# Mutating a minibinder against a lasso peptide biosynthesis B2 protein

## The starting design

The starting design is a 90-residue minibinder, rich in β-strands, that sits against a lasso peptide biosynthesis B2 protein from Phenylobacterium sp.

Target sequence: MMHLAPQVFIATIRGRAVVLDLLQDKYLALGPDLARAALALLGETPTSADDPVDLDAARAALVAKGILSDAPEHGPTRPILVQPEPPATTLWPSKTRDEAAVARLTPAAFMAIMWALADTWIALRTLPFHRTIARVTRQKPRPPRASAISEQGALDQFFAARPWFPAKPICRLDALALCRFLRRAGHPADLVFGVKLEMFAAHCWVQCGERVLNEPHEIARRYAPIMVV

Starting binder sequence: DDDDSLDIFPETVKLGEDDDGDLYFTIEDDGDDRLAYVYHDPDVVTFELVDDTPKDLSKDDTITAIVYKIKRGGFIKYFVEITSIESADD

Predicted complex (target, then binder):
Amino acid sequence: MMHLAPQVFIATIRGRAVVLDLLQDKYLALGPDLARAALALLGETPTSADDPVDLDAARAALVAKGILSDAPEHGPTRPILVQPEPPATTLWPSKTRDEAAVARLTPAAFMAIMWALADTWIALRTLPFHRTIARVTRQKPRPPRASAISEQGALDQFFAARPWFPAKPICRLDALALCRFLRRAGHPADLVFGVKLEMFAAHCWVQCGERVLNEPHEIARRYAPIMVV
Amino acid sequence: DDDDSLDIFPETVKLGEDDDGDLYFTIEDDGDDRLAYVYHDPDVVTFELVDDTPKDLSKDDTITAIVYKIKRGGFIKYFVEITSIESADD
Repeated sequence: MMHLAPQVFIATIRGRAVVLDLLQDKYLALGPDLARAALALLGETPTSADDPVDLDAARAALVAKGILSDAPEHGPTRPILVQPEPPATTLWPSKTRDEAAVARLTPAAFMAIMWALADTWIALRTLPFHRTIARVTRQKPRPPRASAISEQGALDQFFAARPWFPAKPICRLDALALCRFLRRAGHPADLVFGVKLEMFAAHCWVQCGERVLNEPHEIARRYAPIMVV
Repeated sequence: DDDDSLDIFPETVKLGEDDDGDLYFTIEDDGDDRLAYVYHDPDVVTFELVDDTPKDLSKDDTITAIVYKIKRGGFIKYFVEITSIESADD
């Protein structure tokens, strides 16, 4: 049984697969035959003698690309295919009628948000992407507390503060910074990376359960999840 | 403090390039011209296909795209999903 290389993530899309090599910050799309072979070699699907793909040749090619390894897994076990909750709703900013749930943008919150944006912006420009991801991964959500601010309130603060940060609104910056801010505020938040084909694209967003926090869920639904941080 | 909204509409446009090398096109919005940036930024990795050659985007290429205009908390963002590319060199 083969294993994914530790830095490699895979998603399936209509019989094809996309591979992310996080260390190289590169994506690779596999055709249907290689995708079936990869999943069979990983034990996600049964092997079949009727499959036209030469599994020995596919194994050699996928090992040569650094996608598969025959070495036992050395790190924490992770699912081969990530399966976050399907995006189903969007968390829109509060209207003013629920003032108890709406937090004002305080100077402390503003500074925390500007710091999260600035630190993330600097990390994206100065570090390999996998190290920037590690900074988010190390910041696990705090256990729930009777904290001062709700998830909705923290989201409202972030979007009120964001226009003051002078950087183009790109998904990596905004999603990473929001995720870090939410986690520091004690709210669970998943940073989800997704891919699509039929014009390849990669995208990322912040999600909790089936709620998308930083964009309409209609956008996130167009992407197959490949990595969750 | 306008209502949040999502508007989705198609565009077929020729790409421009700003001083930073970022690709964009212009949308007229409420009497103002606004820029919608197309993802060829450093955060959208160029992929390498096992079986296919990747397509690059350049200034003066024509794209067909689905545009998502997102208004959220006083912030307007355009998300651009490219559906086809017609290279200027073709």

Binder residues L6, Y68, I70 and F79 gather around the target's P216 and I219. The binder's R72 and F75 reach the target's F159 and R162, respectively. Salt bridges join binder D18, D20 and D22 to target K168, binder D52 to target R16, and binder E81 to target K196 and R222.

All structures and effects on binding here are computed, not measured. Each step mutates the best design so far and is compared with it.

## Step 1: V44F and E81V

V44F with E81V is predicted to weaken binding greatly. The variant cannot be placed reliably on the target. Binder V44 has no lasting contact to lose, whereas valine at 81 cannot keep the salt bridges to target K196 and R222, a plausible cause. We keep the starting design.

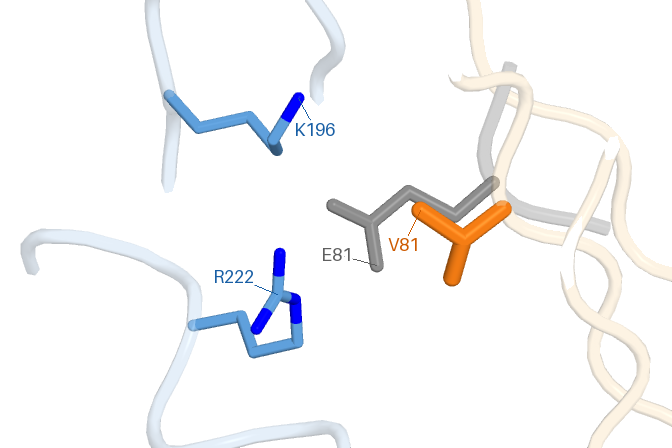
E81V overlaid on the earlier pose near target K196 and R222, with the old side chain gray, the new one orange and target residues blue. Here and below, any dashes link polar atoms that lie close in one sampled model; the text goes by what most predictions agree on, which may be fewer bonds.

## Step 2: Y68L and F79S

Predicted affinity falls sharply with Y68L and F79S. Leucine at binder position 68 still meets target I219 and adds P216, but cannot form tyrosine's hydrogen bond to R222. The small, polar serine gives up F79's contacts with target H203, I219 and Y223, probably leaving that surface poorly covered.

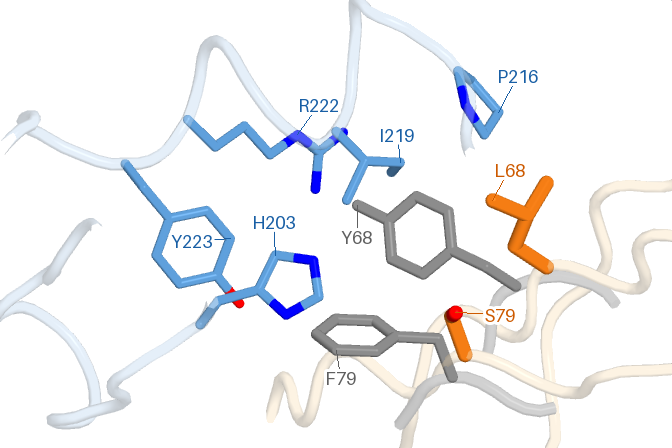
Y68L and F79S beside target H203, P216, I219, R222 and Y223.

## Step 3: L6I and L49V

L6I and L49V leave predicted affinity about the same. Isoleucine in the binder's first strand keeps target P216 and lets go of E218, while loop position 49 loses only glancing contacts with target L28 and A29. These conservative swaps seem tolerated, but the starting design stays.

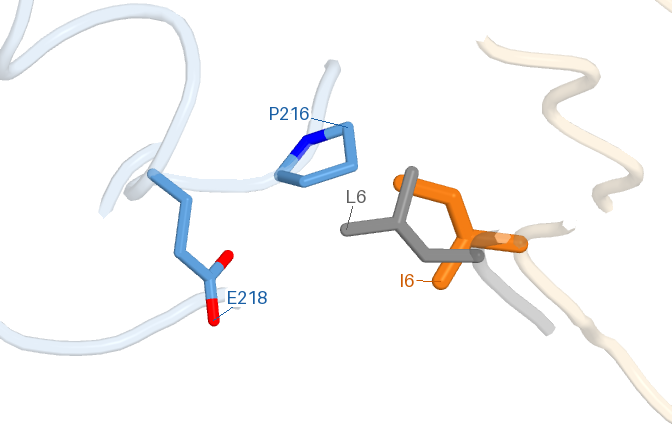
L6I beside target P216 and E218.

## Step 4: L6Q and D20G

L6Q and D20G bring a large predicted loss. No dependable binding arrangement emerges. Glutamine puts a polar amide where binder L6 lies against target P216, and glycine removes a salt bridge to target K168. Either could be responsible.

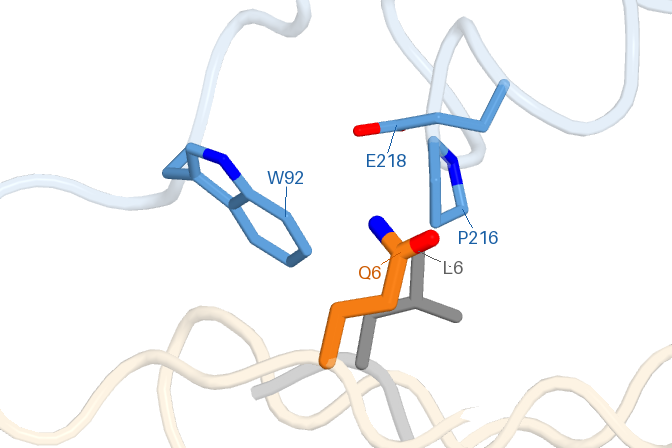
L6Q overlaid on the earlier pose, with target W92, P216 and E218.

## Step 5: L6T, D22Y, V50I and D51N

The predicted effect of L6T, D22Y, V50I and D51N is strongly negative. Again the binder's placement is uncertain, and again the mutations combine a polar residue at 6 with the removal of an acid paired with target K168, here D22. In the starting design, binder V50 touches target L30 and D51 has no regular partner.

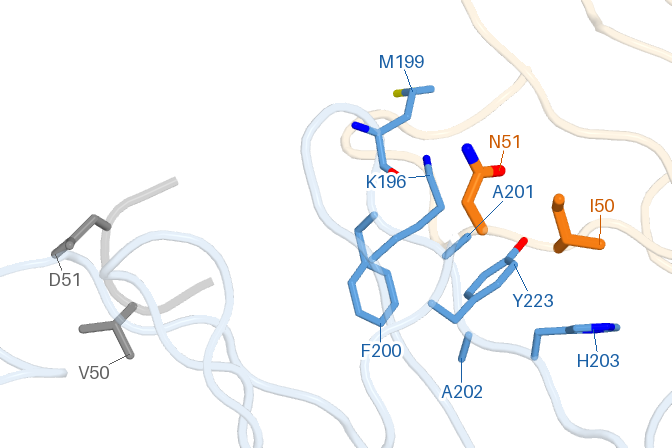
V50I and D51N overlaid on the earlier pose, with target K196, M199, F200, H203 and Y223 among the residues drawn.

## Step 6: D4N and Y39E

With D4N and Y39E, predicted affinity rises. Binder Y39 only grazes target C171; glutamate fits against I170 and C171 and hydrogen-bonds to the C171 backbone. Asparagine at 4 stays on target W92 and bonds to the P93 backbone, while binder D3 picks up target K95 and T96. The new hydrogen bonds may explain the gain, though neither mutation is isolated. Both are carried forward.

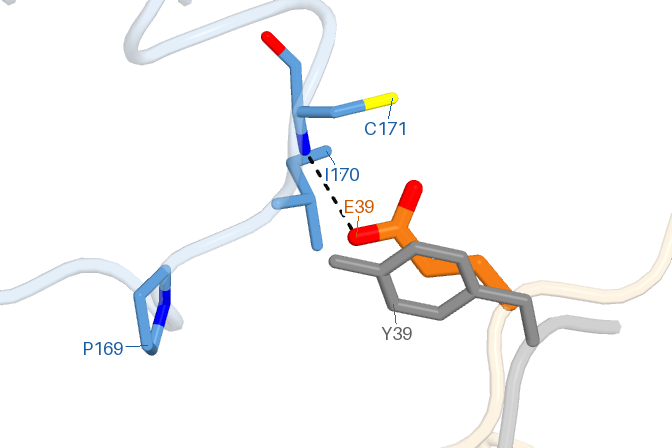
Y39E beside target P169, I170 and C171.

## Step 7: L6R, Y37W, D43F and K77N

Predicted affinity is lower with L6R, Y37W, D43F and K77N. The binder shifts, and its R6 leaves target P216 and E218 for W92. Binder W37 adds target P169 to K168, F43 reaches target D25, F129 and R172, and N77 stays on P169. These additions apparently cannot offset the move at 6 and the lost contacts of binder D3 and N4.

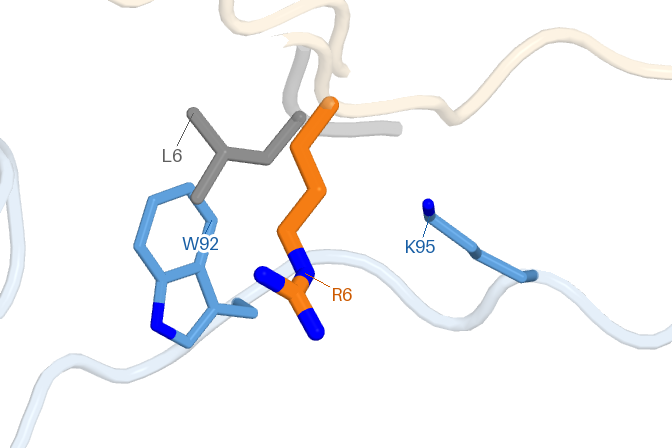
L6R near target W92 and K95, with the old binder overlaid on the new pose.

## Step 8: L6Y, Y37I, D43E and V45A

L6Y, Y37I, D43E and V45A are predicted to weaken binding substantially. The binder adopts a different pose. Its Y6 keeps target P216 and even hydrogen-bonds to E218, but I37 loses target K168, A45 loses a light touch on target Y27, and E43 finds no partner. An extra hydrogen bond means little by itself when the whole arrangement changes.

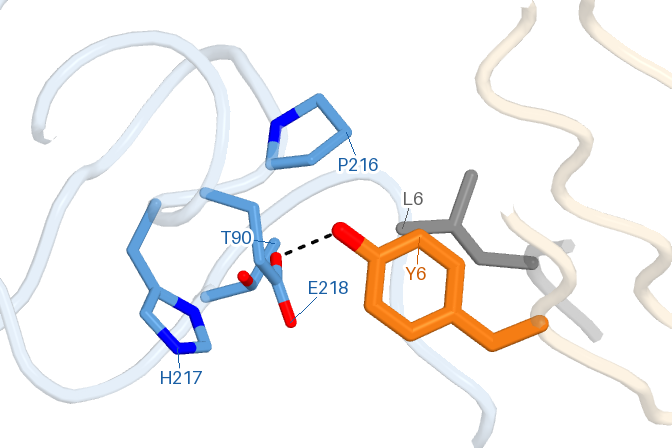
L6Y near target T90, P216, H217 and E218, with the old binder overlaid on the new pose.

## Step 9: S5M and E48Y

For S5M and E48Y, the predicted loss is large. The variant has no trustworthy position on the target. Binder S5 only brushes target W92, and binder E48 the stretch from A29 to G31, so the old contacts do not explain this result.

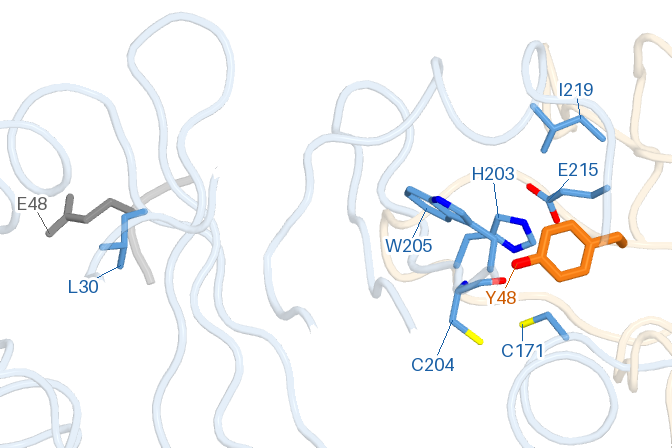
E48Y overlaid on the earlier pose, with target L30, C171, H203 and W205 among the residues drawn.

## Step 10: L6F, E39F, D43F and I82V

L6F, E39F, D43F and I82V make no appreciable difference to predicted affinity. Binder F6 spreads across target W92, P216, E218 and I219. Binder F39 lies against target K168 and I170 but lacks the C171 hydrogen bond, F43 skims target K26 and Y27, and V82 nearly loses target M199. Gains and losses may cancel; the step 6 design stays.

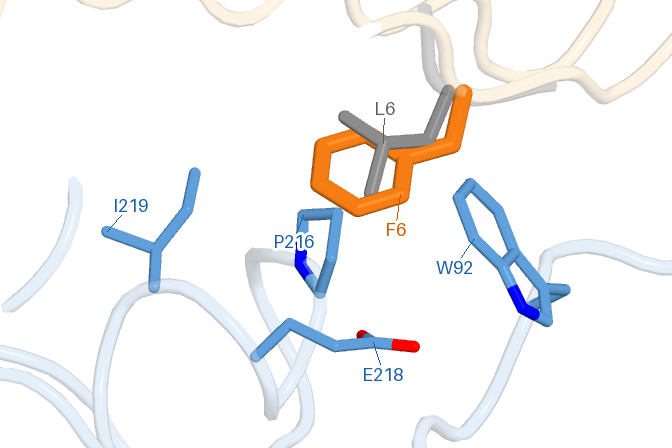
L6F beside target W92, P216, E218 and I219.

## Step 11: Y37W and F47L

Predicted affinity holds roughly steady with Y37W and F47L. The binder's larger ring at 37 covers target P169 as well as K168, and L47 settles against target A29 and F200, where phenylalanine only grazes A29. More contact does not guarantee a predicted gain, and neither mutation is kept.

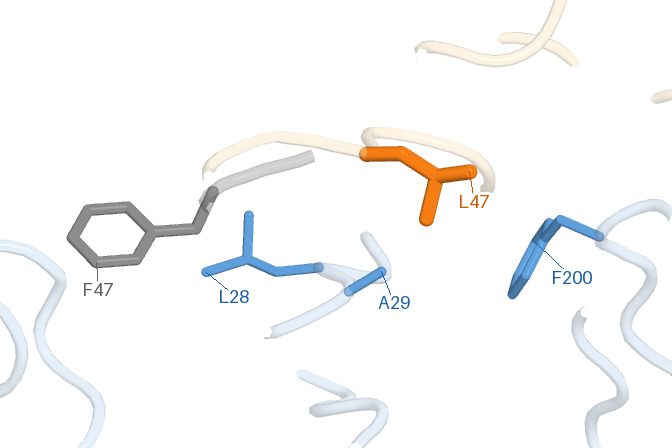
F47L near target L28, A29 and F200, with the old binder overlaid on the new pose.

## Step 12: D1N, L49D, K55F and I70F

D1N, L49D, K55F and I70F are predicted to strengthen binding. In the binder's fifth strand, F70 keeps target W92 and P216 and trades I219 for N214 and E215. Binder F55 reaches target M199, which the lysine did not, while N1 and D49 make no lasting contact.

The pose shifts: binder R72 gains a salt bridge to target D156 and the D43 backbone bonds to target K26, although binder D3 and N4 lose their backbone-directed hydrogen bonds. The two rings plausibly help by covering nonpolar surface, but the credit belongs to the set. All four mutations enter the best design so far.

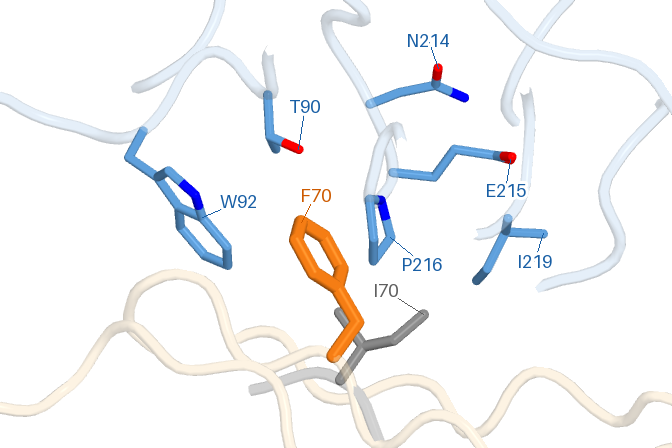
I70F beside target T90, W92, N214, E215, P216 and I219.

## Step 13: N4D, E39Y, F70I and T83K

Predicted affinity falls with N4D, E39Y, F70I and T83K. The first three restore starting residues: binder D4 loses target W92, Y39 loses I170 and C171, and I70 retains only P216. Binder K83 brings a positive charge near target R222, probably a repulsive pairing, and binder F75 comes away from target F159, R162 and P169.

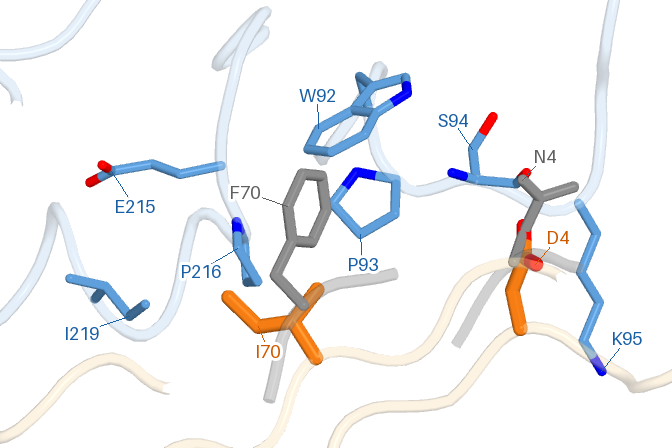
F70I and N4D, with target W92, P93, K95, E215 and P216 among the residues drawn.

## Step 14: Y37W, V45N, I63V and F75Y

Y37W, V45N, I63V and F75Y have a negative predicted effect. Binder N45 exchanges valine's nonpolar contacts with target Y27 and F200 for a hydrogen bond to R172, and neighboring V44 loses its backbone pairing with Y27. Binder Y75 bonds to target D174 but leaves P169; W37 keeps target K168, and V63 stays off the interface. Disturbing the pairing along the target's strand may cost more than the new bonds return.

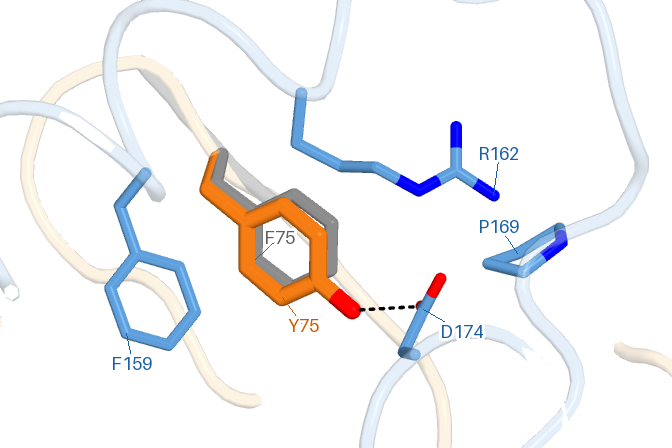
F75Y beside target F159, R162, P169 and D174.

## Step 15: D41F and F79I

D41F and F79I produce a steep predicted loss. Binder F41 merely grazes target F200. Isoleucine at 79 keeps target H203 and I219 but loses E215 and P216, and backbone bonds to target K26 and Y27 disappear. Taken with step 2, this suggests that position 79 needs a broad ring, not just a hydrophobic group.

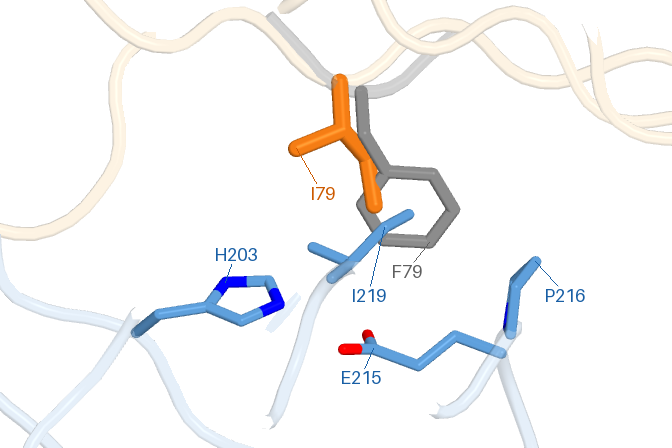
F79I beside target H203, E215, P216 and I219.

## Step 16: L6I, E48K, D52T and Y68F

Predicted affinity is much lower with L6I, E48K, D52T and Y68F. Binder E48 hydrogen-bonds to the target backbone at A29 and G31 and rests against L34; lysine keeps only faint contact. Binder T52 cannot form the salt bridge to target R16. Binder I6 and F68 both remain against target P216, so the lost polar links are the likelier cause.

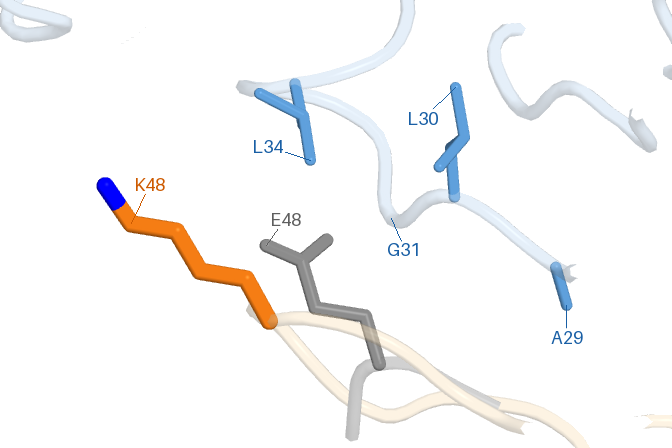
E48K beside target A29, L30, G31 and L34.

## Step 17: L6E, F47Y, R72E and K77R

L6E, F47Y, R72E and K77R lower predicted affinity markedly. The pose shifts, and binder E6 leaves target W92, P216 and E218. Reversing the charge at 72 removes the salt bridge to target D156. Both new acids probably suit this acidic neighborhood poorly. Binder Y47 gains contacts around target L28 and L34, and R77 moves its hydrogen bond from target P169 to N214, apparently without compensating.

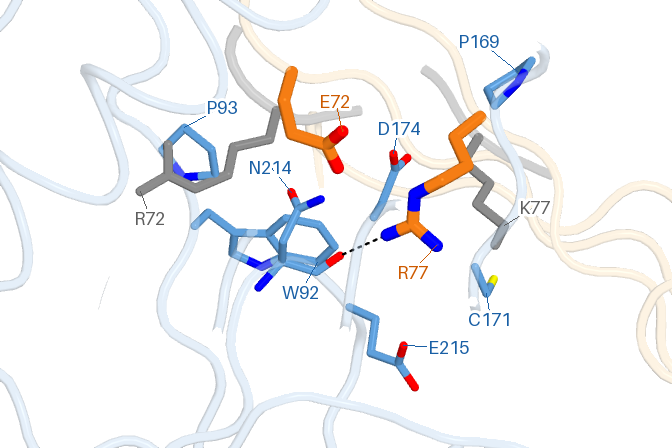
R72E and K77R, with target W92, P93, P169, D174 and N214 among the residues drawn.

## Step 18: E39K and I82M

E39K and I82M give a predicted loss. Binder M82 stays on target M199, but K39 loses I170 and C171, including the backbone hydrogen bond. Lysine's amine cannot accept a hydrogen bond as glutamate can, which may be the reason. Binder E81 also loses its salt bridge to target R222.

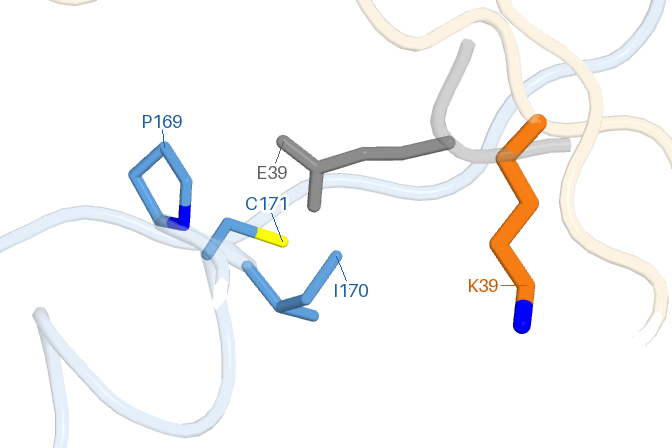
E39K beside target P169, I170 and C171.

## The final design

The overall best is the step 12 design, carrying D1N, D4N, Y39E, L49D, K55F and I70F. Its predicted affinity is much higher than that of the start, and its interface is modelled with confidence.

Final binder sequence: NDDNSLDIFPETVKLGEDDDGDLYFTIEDDGDDRLAYVEHDPDVVTFEDVDDTPFDLSKDDTITAIVYKFKRGGFIKYFVEITSIESADD

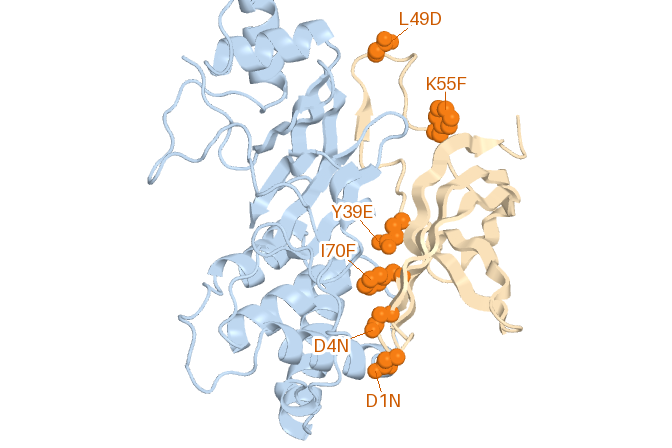
The final complex, with the target pale blue, the binder pale orange and side chains that differ from the start as orange spheres.

## What this target wants from a binder

Because mutations come in groups, these preferences are inferences. The predictions favor nonpolar cover over target W92, P216 and I219: leucine at binder position 6, where isoleucine or phenylalanine can be tolerated, and aromatic rings at 68, 70 and 79. Binder F75 covers target F159 and R162, while F55, I82 and I85 surround target M199.

They also favor complementary charges: acids at binder 18, 20 and 22 for target K168, at 52 for R16, and at 81 for K196 and R222, with arginine at 72 for D156. Binder N4 lies against target W92 and P93, and E39 bonds to the target's C171 backbone. Binder residues 43 to 48 pair along the target's K26 to G31, with valine at 45 and glutamate at 48.

The predictions argue against polar or charged residues at binder position 6, smaller side chains at 79, lysine at 39 or 48, and mutations that give up the salt bridges.